The surface this binder covers is mostly helical: a polar stretch rich in glutamine and arginine runs into a patch of aliphatic and aromatic side chains, with the last two residues of the chain lying alongside. It belongs to a hemerythrin domain-containing protein from Roseobacteraceae, and a 63-residue minibinder meets it with two helices.

The target sequence is: MTDLSTQSLHDLNIDEASRPKAPKVSAATDMHRRQGRQLAAIHRHYLMEMAQIGAVLARIEARDTPPEHLKKIVLSLDMAENFRAFGSLCGRECQVLKFHHDIEGSDMFPRIEAAGGGKFREVVAKLLSEHEVVHELIIRLGRAADALADDPGEANFVQAATTYRKLEEVVRSHFGYEETELAEAIGYYLGAI

The binder starts as: GYEELKRRFRRAKRDFVAYGRRLAESGEELTPEEERELFRKFKRGFNLQFELNQEEARRAAAQ

Predicted structure:
Amino acid sequence: MTDLSTQSLHDLNIDEASRPKAPKVSAATDMHRRQGRQLAAIHRHYLMEMAQIGAVLARIEARDTPPEHLKKIVLSLDMAENFRAFGSLCGRECQVLKFHHDIEGSDMFPRIEAAGGGKFREVVAKLLSEHEVVHELIIRLGRAADALADDPGEANFVQAATTYRKLEEVVRSHFGYEETELAEAIGYYLGAI
Amino acid sequence: GYEELKRRFRRAKRDFVAYGRRLAESGEELTPEEERELFRKFKRGFNLQFELNQEEARRAAAQ
Repeated sequence: MTDLSTQSLHDLNIDEASRPKAPKVSAATDMHRRQGRQLAAIHRHYLMEMAQIGAVLARIEARDTPPEHLKKIVLSLDMAENFRAFGSLCGRECQVLKFHHDIEGSDMFPRIEAAGGGKFREVVAKLLSEHEVVHELIIRLGRAADALADDPGEANFVQAATTYRKLEEVVRSHFGYEETELAEAIGYYLGAI
Repeated sequence: GYEELKRRFRRAKRDFVAYGRRLAESGEELTPEEERELFRKFKRGFNLQFELNQEEARRAAAQ
């Protein structure tokens, strides 16, 4: 396994083409599938909470001026507020995402593997490998947010914004895969997420 | 205390599961209000689980 901490941000990707498909659960009913699809509603709300970070970045970008003026804007009272909100949101949402994935790996995924008699092992393994990419991006976003707070400027802002956009892209794709492949199993075997 | 936190977590989990099952049994798509309530119940259990995890870590460190 490659040490993700040494990869460039550009190379921290999820390989969507290699995603295994979950087996069908022939005994599952439409009610089971609806129960399992409630995961998508939960994930949508996680993404909505995370989108507050994007809104802060958008406000900063909308007020962007030539690079030389960015430092002045960042040091203003209004921009200092934006950086504090950015750092606070990054810290909170990163903790939430990490804990969510830790619970999946320690509880939900093992339960699905056991109940499915091993048939879901490949899907679970792929999901866990995607968690590794998400976790590395979470670490980098935290660092980028800290660096920006300590030394406001265009370079640190671009790094934070680029890292956030990569994380959002990866998390959105990861949630979609999980929702698509595990809804039936969650509903049938677990009854809830 | 720790035992009370565990009881609150179990209740929150049961409430979430029961509500989600009721919604699935209806056969209807979730309304925005139902979706928000589903998430609220989920988040209550999630926050309690987070507190439990922290308390368990403190207890393990005190061993």

Every structure and every effect on binding here is computed, not measured. Each mutant is compared with the parent sequence, meaning the best design up to that point.

On the binder's second helix, Phe46 rests against the target's Val96, Phe99 and His100. If we change phenylalanine 46 to tyrosine, does the binder become less sticky? No, it is predicted to be about equally sticky, and the parent sequence stays. The tyrosine keeps Phe99 and His100 and hydrogen bonds to the backbone of His100, but loses Val96. Perhaps the gain and the loss cancel.

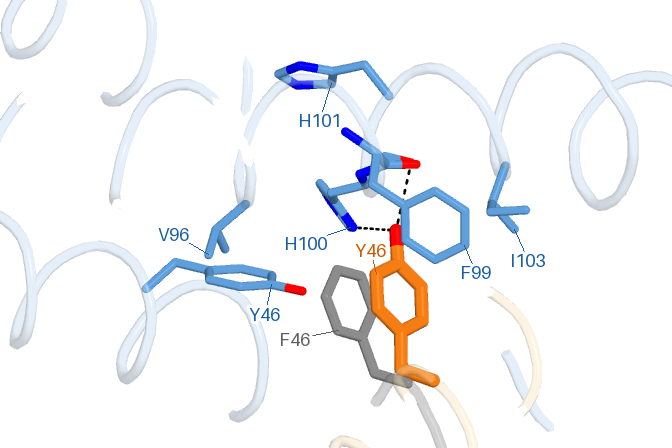
Binder phenylalanine 46 to tyrosine, with the old side chain gray, the new one orange, and target residues including Val96, Phe99 and His100 blue. These views use one predicted model apiece and draw its polar contacts as dashes; the discussion ignores those that don't recur across predictions.

The binder's Leu23, on the first helix, only grazes target Gln38, and its Arg36, on the second, only grazes target His45. What happens to binding when we change leucine 23 to aspartate and arginine 36 to aspartate? Predicted binding falls steeply, and the mutant is dropped. It cannot be placed reliably on the target, so contacts offer no explanation. Aspartate is a poor helix former and may unsettle the binder, but neither replacement can be blamed alone.

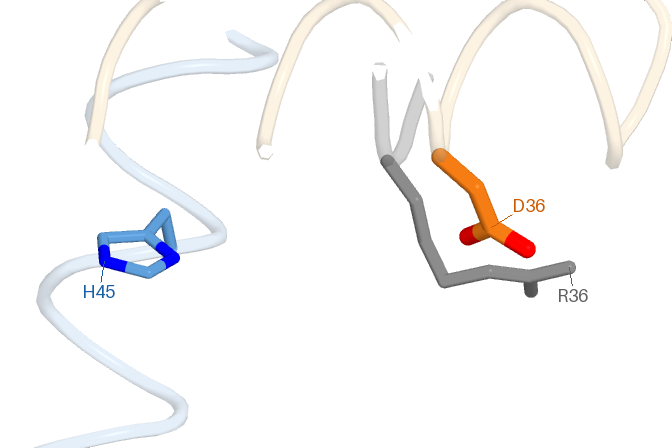
Binder arginine 36 to aspartate, shown with target His45.

Farther along the second helix, binder Asn53 lies against target Phe99. What does changing asparagine 53 to lysine do? It strengthens predicted binding, and Lys53 enters the parent sequence. The lysine touches the same Phe99, so no new partner accounts for the gain. Its longer hydrocarbon stem may cover the ring better, and lysine generally suits a helix better than asparagine does.

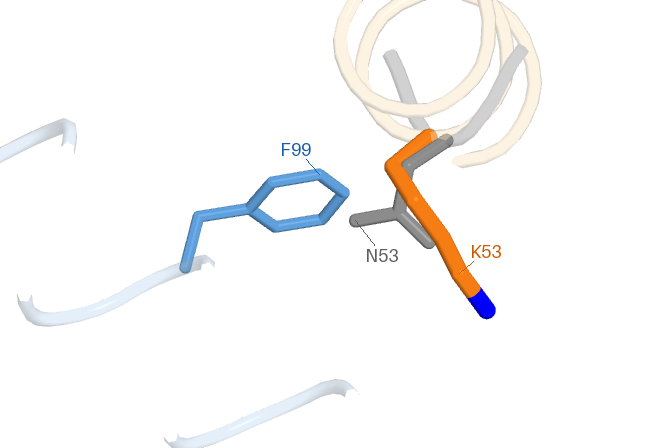
Binder asparagine 53 to lysine, shown with target Phe99.

In this new parent sequence, Lys13 on the first helix hydrogen bonds to the backbone of Ile193, the target's last residue. Does changing lysine 13 to alanine make the binder less sticky? Yes, far less in the prediction, so the lysine stays. Alanine makes no lasting contact, and binder Gln49 also loses touch with target Ile103. A long hydrogen bond donor here may tether the target's tail and steady the wider interface.

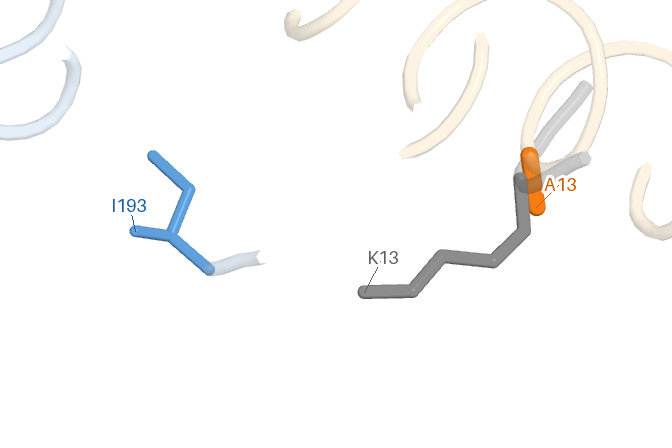
Binder lysine 13 to alanine, shown with target Ile193.

On the second helix, binder Leu38 contacts target Gln38, while binder Phe42 nestles among the target's Ile42, Tyr46 and Ile193. What happens when we combine leucine 38 to phenylalanine with phenylalanine 42 to tyrosine? Binding is expected to stay about where it is, and neither replacement is kept. The new Phe38 reaches the target's Gln38, Ala41, Ile42 and Ile193. The new Tyr42 keeps target Ile42 and Tyr46, hydrogen bonding to the latter, but gives up Ile193. The replacements may offset each other, or each may matter little.

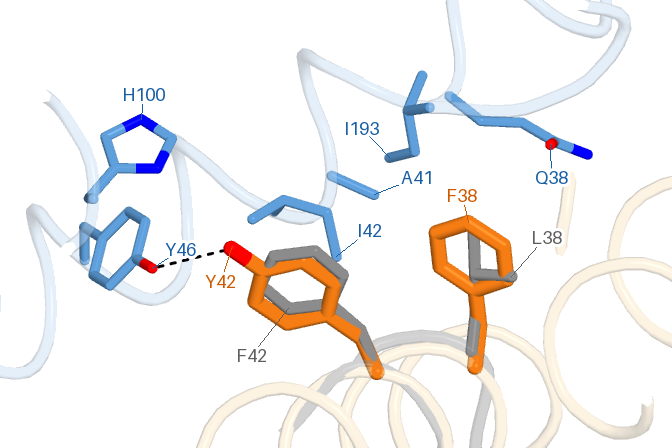
Binder leucine 38 to phenylalanine and phenylalanine 42 to tyrosine, with target residues including Gln38, Ile42, Tyr46 and Ile193.

Return to binder Arg36, which just brushes target His45. What does arginine 36 to leucine do to binding? Nothing notable: computed binding holds steady, and the parent sequence is unchanged. Leucine settles more fully against His45, but this contact seems to be worth little.

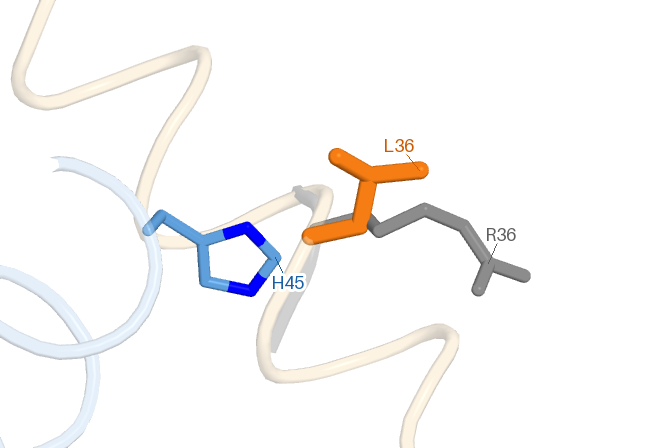
Binder arginine 36 to leucine, shown with target His45.

Binder Arg21, on the first helix, has only glancing contact with target Gln35, whereas binder Phe42 sits against the target's Ile42, Tyr46 and Ile193. With arginine 21 to lysine and phenylalanine 42 to leucine, is the binder less sticky? Yes, it is predicted to be much less so, and both replacements are discarded. No trustworthy bound arrangement emerges. Losing the large ring is a plausible cause, though this mutant cannot separate the two effects.

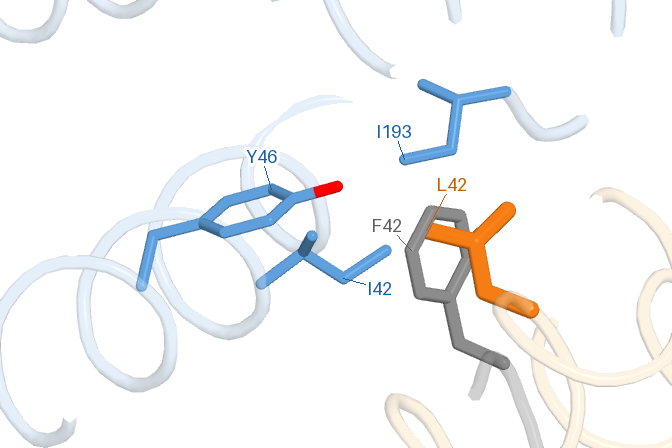
Binder phenylalanine 42 to leucine, shown with target Ile42, Tyr46 and Ile193.

Near the end of the first helix, binder Ala24 lies against the target's Arg34 and Gln35, with a backbone hydrogen bond to Arg34. What happens to binding with alanine 24 to valine? It drops sharply in the prediction, and alanine remains. Valine touches both residues and target Met31 too, but the hydrogen bond is gone. Its branched side chain probably keeps the helix from approaching as closely.

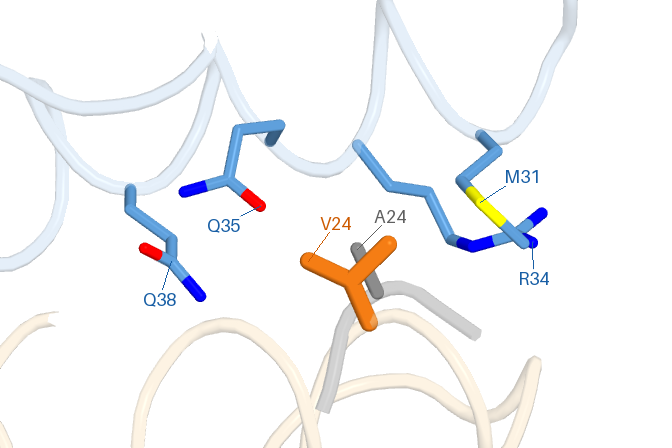
Binder alanine 24 to valine, shown with target Met31, Arg34, Gln35 and Gln38.

Binder Arg36 still makes its faint contact with target His45. What does arginine 36 to proline do? Modelled binding is essentially unchanged, so the parent sequence stands. Proline also just skims His45, while binder Glu29 gains a salt bridge to target Arg37 and binder Glu35 comes against His45. Proline usually disrupts helices, but it may be tolerated this near the start of one.

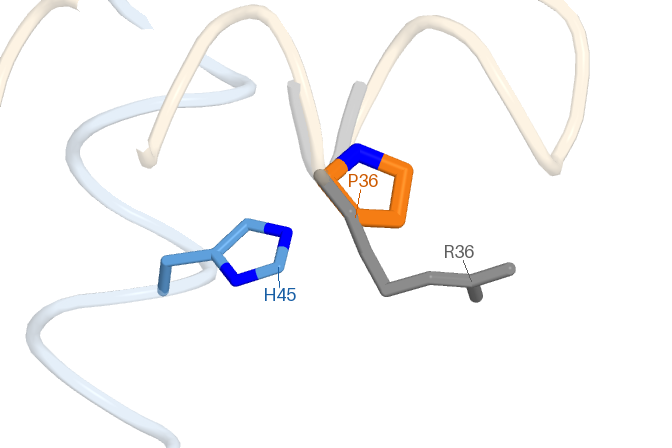
Binder arginine 36 to proline, shown with target His45.

Next door, binder Glu35 leans on target Ala41 and forms a salt bridge with target Arg44. Does glutamate 35 to tryptophan leave the binder less sticky? Yes, by a wide predicted margin, and glutamate is retained. The mutant's position on the target is too uncertain for us to read contacts. Presumably the lost charge pairing, the bulky ring, or both are responsible.

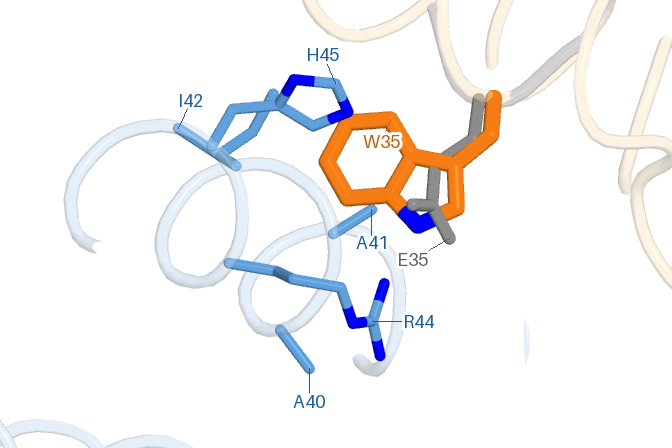
Binder glutamate 35 to tryptophan, laid onto the pose of the parent sequence, with target residues including Ala41, Arg44 and His45.

On the first helix, binder Gly20 offers only a backbone hydrogen bond to target Gln38. What happens when we change glycine 20 to serine? Predicted binding goes up, and Ser20 joins Lys53 in the parent sequence. Serine preserves the backbone bond and adds hydrogen bonds to the target's Gln35 and Gln38, while binder Phe16 gains contact with target Ala192. A small hydroxyl seems well matched to these two amides, and replacing glycine may also firm up the helix.

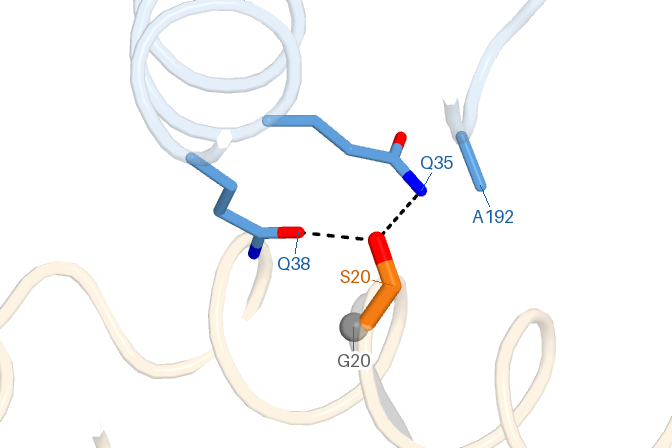
Binder glycine 20 to serine, shown with target Gln35, Gln38 and Ala192.

Toward opposite ends of the second helix, binder Glu35 engages the target's Ala41 and Arg44, and binder Lys53 covers target Phe99. What do glutamate 35 to aspartate and lysine 53 to proline do together? They weaken computed binding, and neither is carried forward. Aspartate keeps the Arg44 salt bridge and hydrogen bonds to target His45 but loses Ala41, and proline has no stable contact. Lost packing or a helix distorted by proline could explain the decline, though we cannot apportion it.

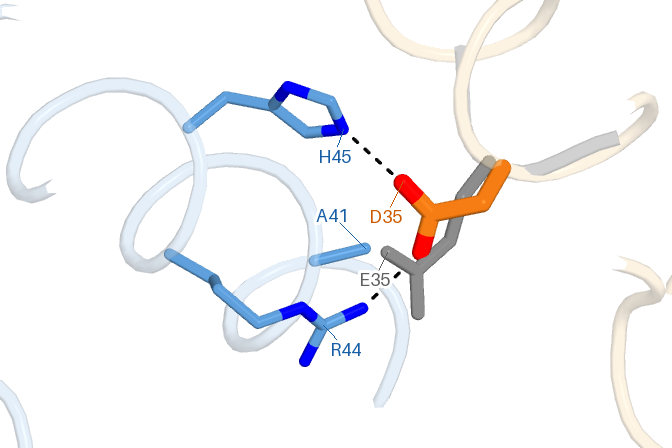
Binder glutamate 35 to aspartate, shown with target Ala41, Arg44 and His45.

In the current parent sequence, Phe42 bridges the target's Ile42 and Ile193. With phenylalanine 42 to isoleucine alone, does the binder become less sticky? Yes, it is modelled as far less sticky, and phenylalanine stays. The new side chain reaches only target Ile42. Binder Lys13 also loses its hydrogen bond to target Ile193, and binder Phe46 loses target Ile103. Hydrophobic character is apparently not enough without the reach of the ring.

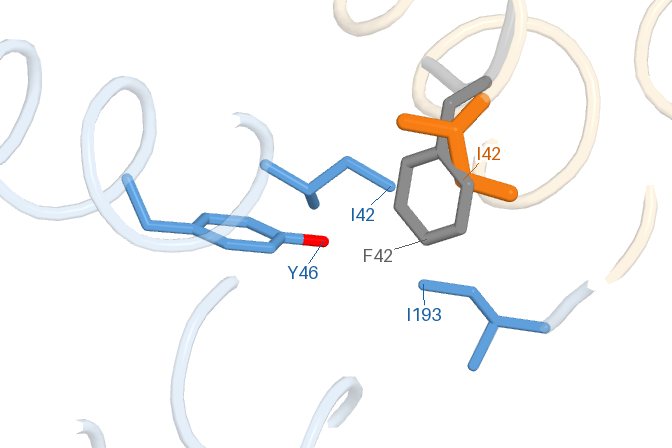
Binder phenylalanine 42 to isoleucine, shown with target Ile42, Tyr46 and Ile193.

At the target's tail, binder Lys13 hydrogen bonds to the backbone of target Ile193, and binder Phe16, a helical turn away, rests on target Ala192 and Ile193. What happens with lysine 13 to arginine plus phenylalanine 16 to tyrosine? Binding is predicted to rise, and both enter the parent sequence. Arginine maintains the hydrogen bond, while tyrosine keeps the ring's contacts and adds its own bond to the Ile193 backbone. Holding the tail with two donors probably helps, but the credit belongs to the pair.

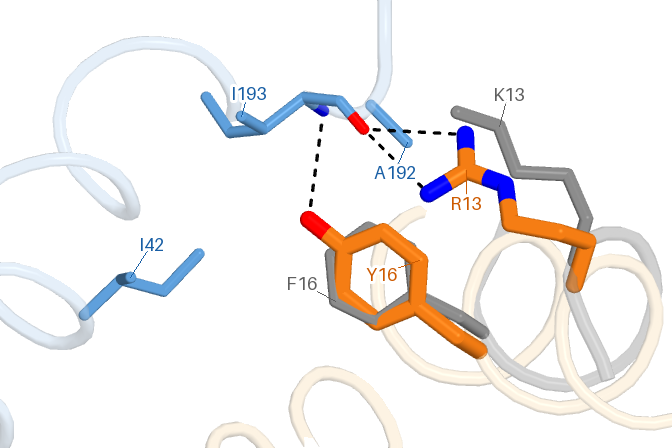
Binder lysine 13 to arginine and phenylalanine 16 to tyrosine, shown with target Ile42, Ala192 and Ile193.

Binder Ala24 now touches the target's Met31 and Gln35 and retains its backbone hydrogen bond to target Arg34. What does alanine 24 to tyrosine do? It greatly weakens predicted binding and is not kept. Tyrosine contacts all three residues but loses that bond. Although binder Tyr16 gains a hydrogen bond to target Gln38, that glutamine loses its backbone bond with binder Ser20 and its contact with binder Leu38, and binder Glu35 leaves target Ala41. As with valine, extra bulk seems to pry a close fit apart.

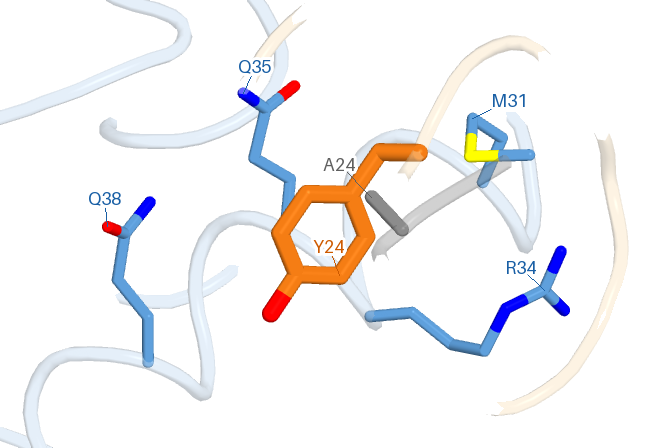
Binder alanine 24 to tyrosine, shown with target Met31, Arg34, Gln35 and Gln38.

The best design overall carries lysine 13 to arginine, phenylalanine 16 to tyrosine, glycine 20 to serine and asparagine 53 to lysine. It is predicted to bind far better than the starting design, with a confidently modelled interface.

Its sequence is: GYEELKRRFRRARRDYVAYSRRLAESGEELTPEEERELFRKFKRGFNLQFELKQEEARRAAAQ

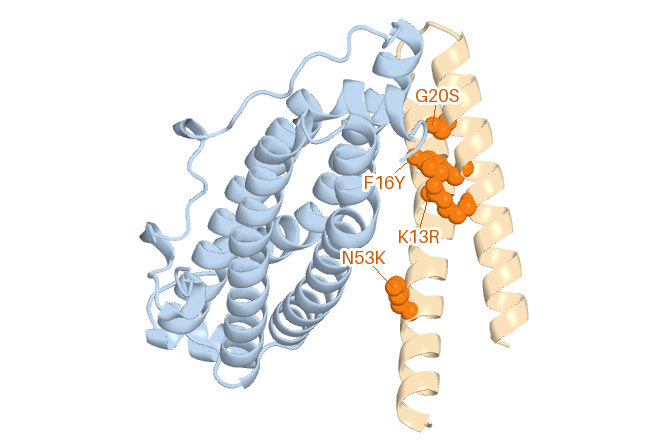
The whole final complex, with the target pale blue, the binder pale orange, and the side chains that differ from the start as orange spheres.

So what does this target want from a binder? On the first helix, the predictions favor a long hydrogen bond donor at 13 and an aromatic ring at 16 to hold the target's tail, with arginine and tyrosine the best pair tried. They favor small residues against the polar stretch: serine at 20 to meet the target's Gln35 and Gln38, and alanine at 24 to preserve the backbone bond to target Arg34.

On the second helix, they favor glutamate at 35 opposite target Arg44, an aromatic ring at 42 against target Ile42 and Ile193, and lysine at 53 on target Phe99. Binder position 46 accepts phenylalanine or tyrosine, and 36 accepts arginine, leucine or proline. The binder's Val17, Phe39, Gln49 and Phe50 add packing, and its Lys43 pairs with target Glu49, though no mutant tests these.

The predictions disfavor bulk at binder position 24, alanine at 13, tryptophan at 35 and an aliphatic residue at 42. They also count against aspartates at both 23 and 36, and against aspartate at 35 combined with proline at 53. Extra contacts alone do not ensure better predicted binding, and the favored replacements are those that keep the existing hydrogen bonds and close packing largely intact.